A surface that mixes charged and nonpolar groups sets a binder two tasks: it must cover the nonpolar side chains, and it must compensate any polar group that it cuts off from water. The site considered here, on a DUF86 domain-containing protein from Cyanophyceae, is such a surface, formed by helices and an adjoining loop. The binder is a nanobody. All structures, and every gain or loss in binding, are computed predictions that no measurement has confirmed.

Target sequence: MEIEIQKYLYDVQQACELISEFIAGQSFESYRTNPLLSSAVERQFITIGEALNQAIKRSPDLSQQIADARKIVDFRNLLTHSYGAISDAVVWDIIQTSLPRLTADVDQLMGSNL

Starting nanobody: QVQLQESGGGLVQPGGSLRLSCAASGGPLFDGQASWVRQAPGEGREWVSSIFLDGDDEFYADSVKGRFTIARDNVKNTLYLLMDSLKSDDTAVYYCAKLEEDDGDEPEIHWGQGTQVTVSS

Folding the sequences together gives this model.
């Protein structure tokens, strides 16, 4: 795996870990009533989407090895160009449904190709 | 440049349905992000729904999830918003927006003129 791709996947991995730390012990209600927390999580998803997009450009096969890769990149684009506030419920759903699989897939890639 | 024209707004009773259309000309809707955004009088713009036109990813605001459906017709180069179970809170001007996004470059957002939706008995 090229060093540039390793750097992008490392950035994804670190951002996933930060989101997990930020939301630890939080419920949806505590999340949506804490604008500092929701802003921090959104920023990490933007980082994830940017890094994933760059990694996939350099190695298109990654889009098949990372489940939901397109959805996460599309979600970053949504956050960046939201036309108004994105609902906290949308972000929370992505945390619950996509983040664990993304973390596992990136961990496997980083462990397999080093 | 893509140009967007909304239609299908009107006056409807609570619980009723409407279909909004956004016809595009001067460019395709087939890539990037297309969205519906609404604005009630005296309020800021509220994002309603987005679809990523080179895939099937759809996103909905919590306030409309389960009631509204975003859709596209590639042949007609048209974006739709199917609105069911309308409430008075849905009263707003509805805008369609198309994001022309290049990889990491400054994107351009093209807005329609809006179509009024009024939910009132």
């Amino acid at each position: 795996m090229e060093i540039e791709i390793q750097k992008y996947l490392y950035d994804v991995q670190q951002a996933c870990e930060l989101i997990s730390e930020f939301i630890a012990g939080q419920s949806f209600e505590s999340y949506r009533t804490n604008p500092l927390l929701s802003s921090a999580v959104e920023r990490q998803f933007i980082t994830i989407g940017e890094a994933l997009n760059q990694a996939i450009k350099r190695s298109p096969d990654l889009s098949q090895q990372i489940a939901d890769a397109r959805k996460i990149v599309d979600f970053r684009n949504l956050l960046t160009h939201s036309y108004g506030a994105i609902s906290d419920a949308v972000v929370w759903d992505i945390i619950q449904t996509s983040l664990p699989r993304l973390t596992a897939d990136v961990d496997q890639l980083m462990g397999s190709n080093l | 440049q893509v140009q967007l024209q909304e239609s299908g707004g009107g006056l409807v009773q609570p619980g009723g349905s409407l279909r909004l259309s956004c016809a595009a000309s001067g460019g395709p809707l087939f890539d990037g992000q297309a969205s519906w955004v609404r604005q009630a009088p005296g309020e800021g713009r509220e994002w309603v729904s987005s679809i990523f036109l080179d895939g099937d990813d759809e996103f909905y605001a919590d306030s409309v999830k389960g009631r509204f459906t975003i859709a596209r017709d590639n042949v007609k180069n048209t974006l739709y918003l199917l609105m069911d179970s309308l409430k008075s809170d849905d009263t707003a001007v509805y805008y369609c927006a198309k994001l022309e996004e290049d990889d990491g470059d400054e994107p351009e957002i093209h807005w329609g003129q809006g179509t009024q939706v009024t939910v009132s008995s």

Residues are numbered sequentially along each chain, without an antibody numbering scheme. In the starting model, the binder's CDR2 residues F52 and F59 lie against the target helix that carries K71, D74 and L78. The binder's framework residue W47 covers target L78, I86 and V90, while other framework and CDR3 side chains gather around target H81 and Y83. Each variant is made from the best design so far, called the reference, and is compared with it.

The CDR2 replacement L53S ranks higher than the starting design. The leucine has no stable partner, whereas the serine hydrogen-bonds to target D74 through both its backbone and its hydroxyl. A short polar side chain probably allows both donors to approach the carboxylate together. The whole binder also shifts: its Q33 gains a hydrogen bond to the backbone of target D74, its R45 meets target Y83, and its D57 no longer lies near the like charge of D74. L53S is carried forward.

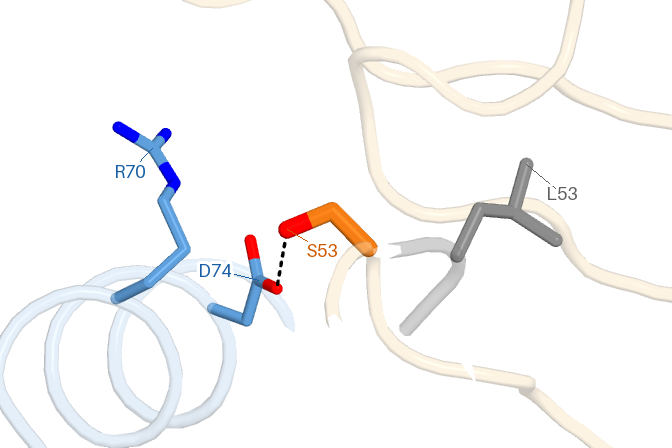
L53S near target R70 and D74, with the old binder laid onto the new pose; the old side chain is gray, the new one orange and target residues blue. The close-ups each come from a single predicted structure, whose polar contacts are dashed; the description keeps to bonds found in a majority of the models.

Q33K/F52A scores far below the new reference. Before the change, binder Q33 bonds to the target backbone at D74, and binder F52 rests on target K71, D74, F75 and L78. The variant cannot be placed reliably on the target, so its contacts are unknown. Losing either the amide or the ring could be responsible, and the pair does not separate them.

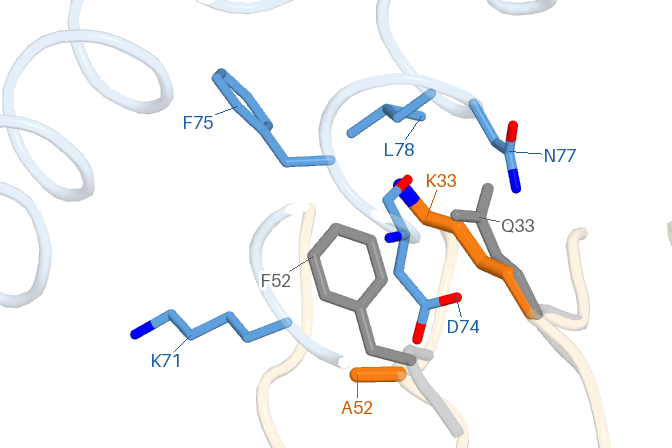
Q33K/F52A laid onto the reference pose, with target K71, D74, F75, N77 and L78.

With D57E/I109N, the design ranks much lower. Glutamate at binder position 57 keeps the salt bridge to target K71, but the longer side chain also comes close to the negative charge of target D93. In CDR3, the packing of I109 against target H81 gives way to an asparagine that only grazes H81 and Y83. Repulsion and lost nonpolar contact are both plausible costs.

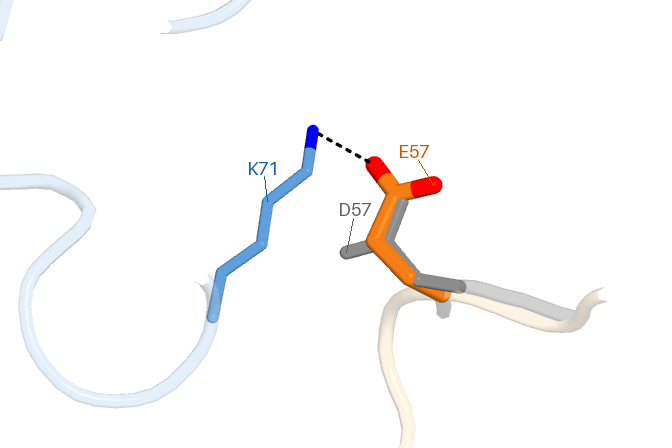
D57E beside target K71.

Q33K alone also falls far below the reference. No dependable pose emerges, so this CDR1 replacement is damaging even with binder F52 intact. The likely reason is that a neutral amide suits the close approach to the backbone of target D74, while lysine brings extra length and a charge that is costly to shield from water.

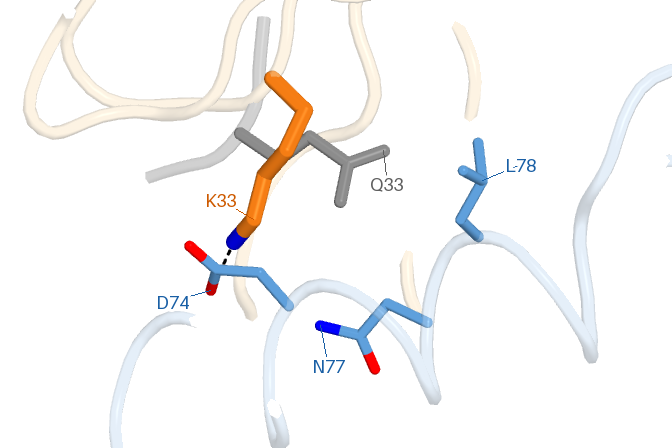
Q33K with target D74, N77 and L78.

The variant S50I ranks much lower. Binder S50 only brushes target L78, and a larger nonpolar group might seem a natural partner for that leucine. Yet the model finds no convincing arrangement for the complex. There may be too little room for a branched side chain, although no new contacts are available to show this.

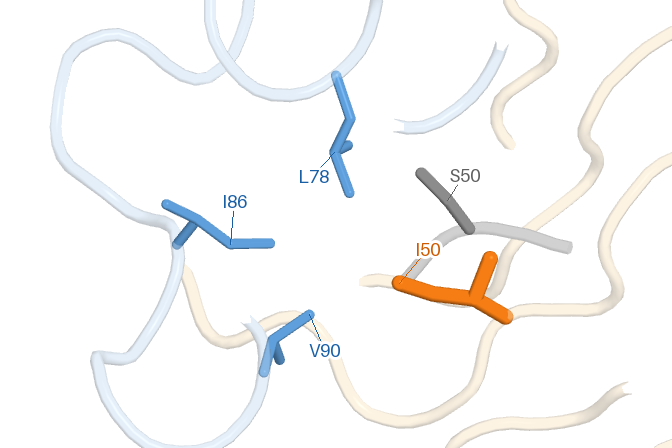
S50I with target L78, I86 and V90.

Combining F52K with D105E, as F52K/D105E, puts the design far below the reference and leaves its pose uncertain. Lysine substitutes a flexible, charged chain for the ring that lies on the target helix, close to the target's own K71. Binder D105 bonds to target R76 through its backbone, which glutamate could in principle still do. Suspicion therefore leans toward F52K, but neither replacement is isolated.

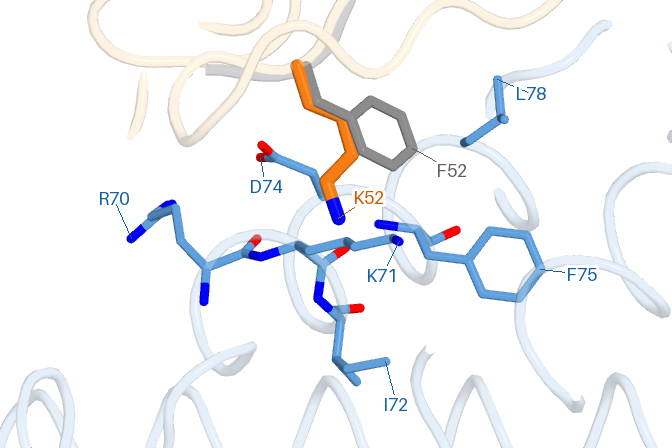
F52K laid onto the reference pose, with target R70, K71, I72, D74, F75 and L78.

S53N scores far below the reference. The serine's paired hydrogen bonds to target D74 are exchanged for a complex with no reliable geometry. Asparagine can also donate hydrogen bonds, but it is bulkier and holds its donor farther from the backbone, which suggests that polarity alone is insufficient here.

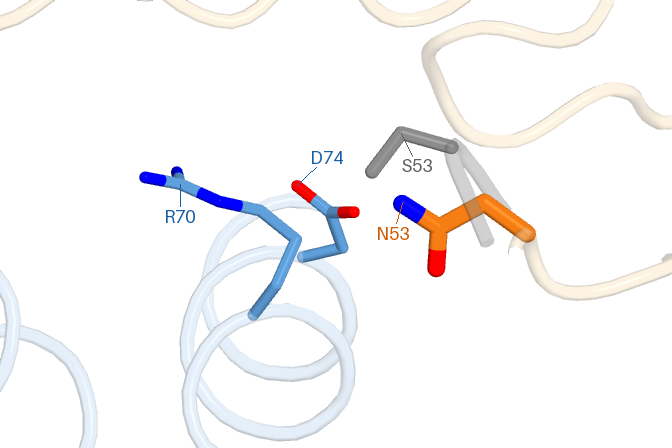
S53N near target R70 and D74.

Removing the same side chain with S53G likewise ranks much lower, again without a settled pose. Glycine has no hydroxyl to offer target D74, and it makes the loop more flexible. Taken with leucine and asparagine, it implies that binder position 53 benefits from small size and a well-placed donor together.

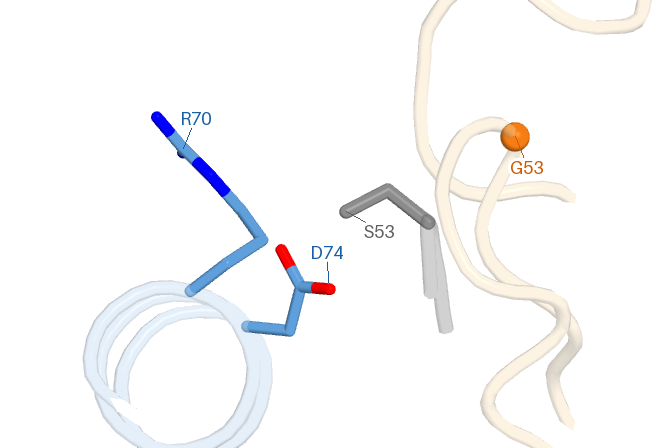
S53G near target R70 and D74.

At the neighboring position, D54S ranks lower. The aspartate makes only glancing contact with target K71 and D74, and the serine is similarly peripheral to target R70 and D74. Farther away, binder R45 loses its packing on target Y83, and binder D102 loses a backbone hydrogen bond to target K57. The local contacts do not explain the result; the aspartate may help orient the binder through longer-range attraction.

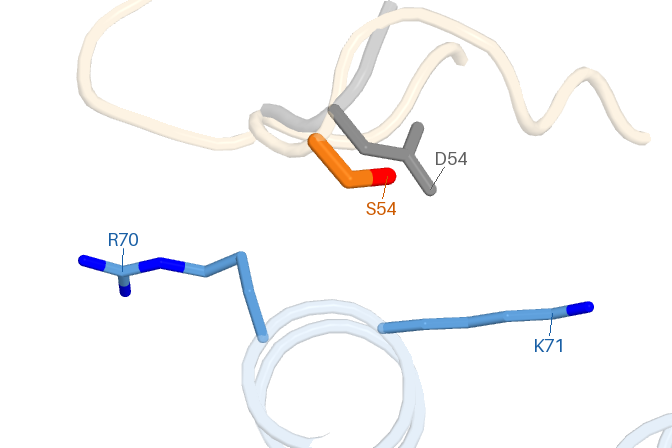
D54S with target R70 and K71.

In CDR3, L99Y scores above the reference. Both leucine and tyrosine lie against target N77 and H81, so the partners are unchanged, but a flat aromatic ring may fit an amide and an imidazole better than a branched aliphatic group does. Small adjustments could also contribute: binder Q33 reaches target L78 and binder W47 reaches target A85, while binder W111 leaves target Y83. The reference now carries L53S/L99Y.

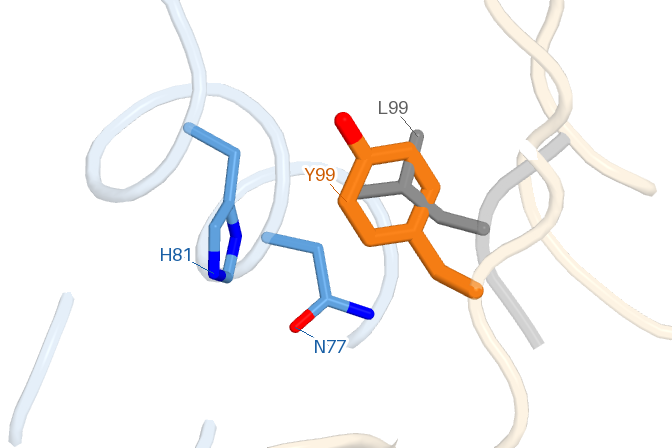
L99Y with target N77 and H81.

Against this reference, S53D ranks lower. The aspartate keeps the backbone hydrogen bond to target D74 and adds packing and a salt bridge with target R70. However, it gives up the bond made by the serine hydroxyl, since a carboxylate cannot donate to another carboxylate. The new ion pair apparently fails to repay that loss.

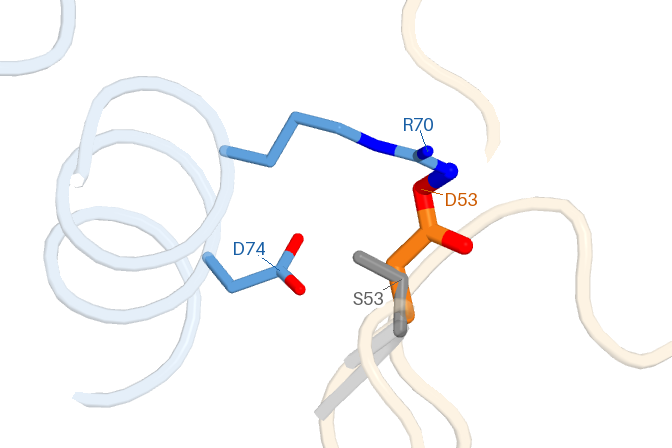
S53D near target R70 and D74.

The pair S53K/E106D scores far below the reference. Lysine also retains only the backbone bond to target D74, and it puts a positive charge beside target R70. At binder position 106, where glutamate has no persistent contact, aspartate gains a salt bridge to target R76. Some packing on target L78 and V73 is lost as well. The other results at position 53 make lysine the likelier cause, although E106D is not tested alone.

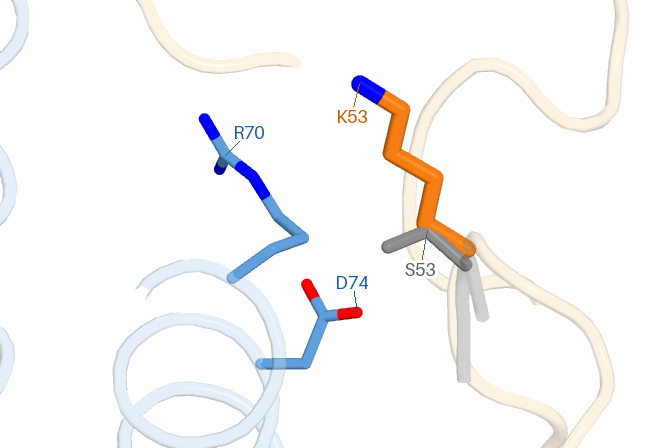
S53K near target R70 and D74.

F52H ranks much lower, and the variant has no trustworthy pose. Histidine preserves a ring, but one that is smaller and more polar than that of phenylalanine. The patch formed by target F75 and L78, bordered by K71 and D74, seems to need a broad nonpolar face.

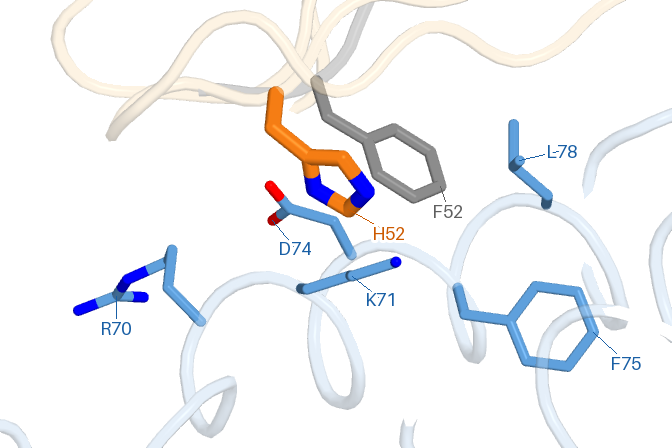
F52H with target R70, K71, D74, F75 and L78.

D102M scores about level with the reference. Binder residue 102 bonds to target K57 through its backbone, and methionine does so just as aspartate does, which probably explains why so different a side chain is tolerated. An added hydrogen bond from the backbone of binder G104 to target Q54 brings no evident advantage. The replacement is not kept.

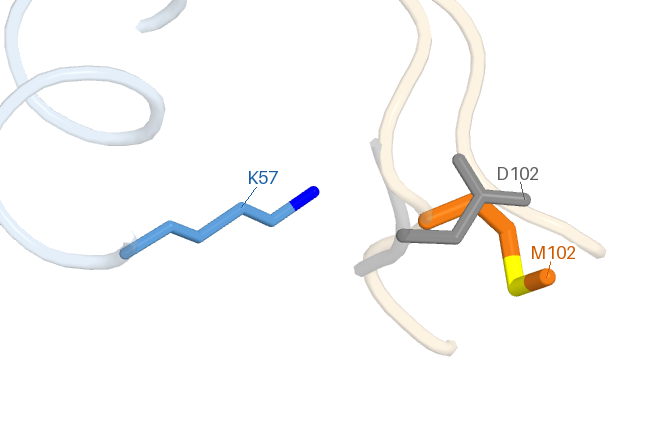
D102M beside target K57.

F52V drops the design far below the reference. Valine still touches target K71 but loses the ring's contacts with target D74, F75 and L78. Binder F59 picks up target F75 and I94, and binder Q33 bonds to target N77, evidently without making up the difference. Since both histidine and valine fare badly, position 52 appears to require size as well as nonpolar character.

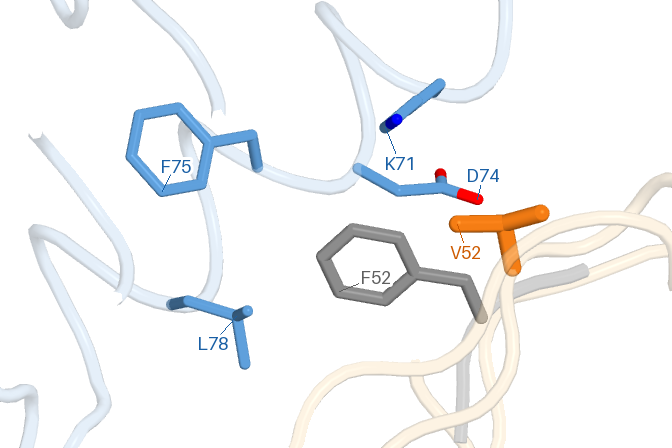
F52V with target K71, D74, F75 and L78.

Shortening a CDR3 side chain with E101D leaves the ranking essentially unchanged. The glutamate hydrogen-bonds to target N53 and N77 and lies against target V73. Aspartate keeps the N77 bond and still touches N53, but trades the N53 bond and the V73 contact for a salt bridge with target R70. Gains and losses seem to cancel, and the reference retains E101.

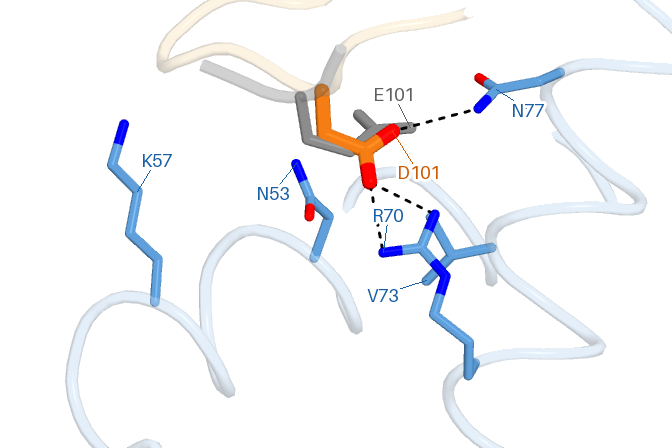
E101D with target N53, K57, R70, V73 and N77.

The variant E101Q/D105G ranks higher and becomes the reference. Glutamine keeps only the hydrogen bond to target N77, while glycine gives up the backbone bond to target R76 and lightly touches target N53. The gains appear elsewhere: binder G104 bonds through its backbone to target Q54, binder D62 bonds to target S87, and binder F59 moves from target L78 to I94. The contacts with target L78 and A85 that accompanied L99Y disappear. Removing two charges from a very acidic loop may reduce internal repulsion, and glycine may let the loop settle differently, but the contacts give no clear explanation and neither replacement can be credited alone.

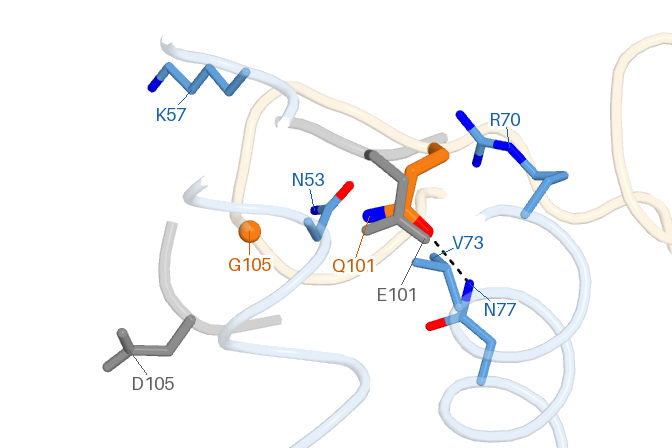
E101Q/D105G with target N53, K57, R70, V73 and N77.

The best design overall is L53S/L99Y/E101Q/D105G. It ranks far higher than the starting nanobody, and its interface is predicted with moderate confidence.

Final sequence: QVQLQESGGGLVQPGGSLRLSCAASGGPLFDGQASWVRQAPGEGREWVSSIFSDGDDEFYADSVKGRFTIARDNVKNTLYLLMDSLKSDDTAVYYCAKYEQDDGGEPEIHWGQGTQVTVSS

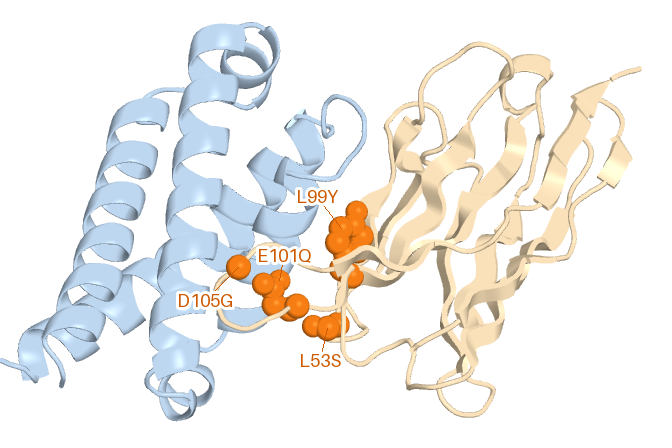
The final complex, with the target pale blue, the binder pale orange and the side chains that differ from the start as orange spheres.

Against this target, the predictions favor a binder that fits closely around D74 and its helix. On the binder, that means a large nonpolar ring at position 52, a small hydroxyl-bearing side chain at 53 and a neutral amide at 33. Aspartate is preferred to serine at binder position 54, and binder D57 supplies a counter-charge for target K71. In CDR3, the models favor tyrosine at 99 against target N77 and H81, along with glutamine at 101 and glycine at 105 taken together. Binder P107 and I109 complete the cover of target H81, while framework residues V37, R45, W47 and W111 enclose the target loop around Y83, although none of these is varied on its own.

The replacements to avoid are those that shrink F52 or make it polar, remove the hydroxyl of S53, put lysine at 33 or put isoleucine at 50. A new salt bridge does not by itself improve predicted binding, particularly when it displaces a well-placed hydrogen bond. There appears to be more freedom at binder position 102, where the contact is made by the backbone.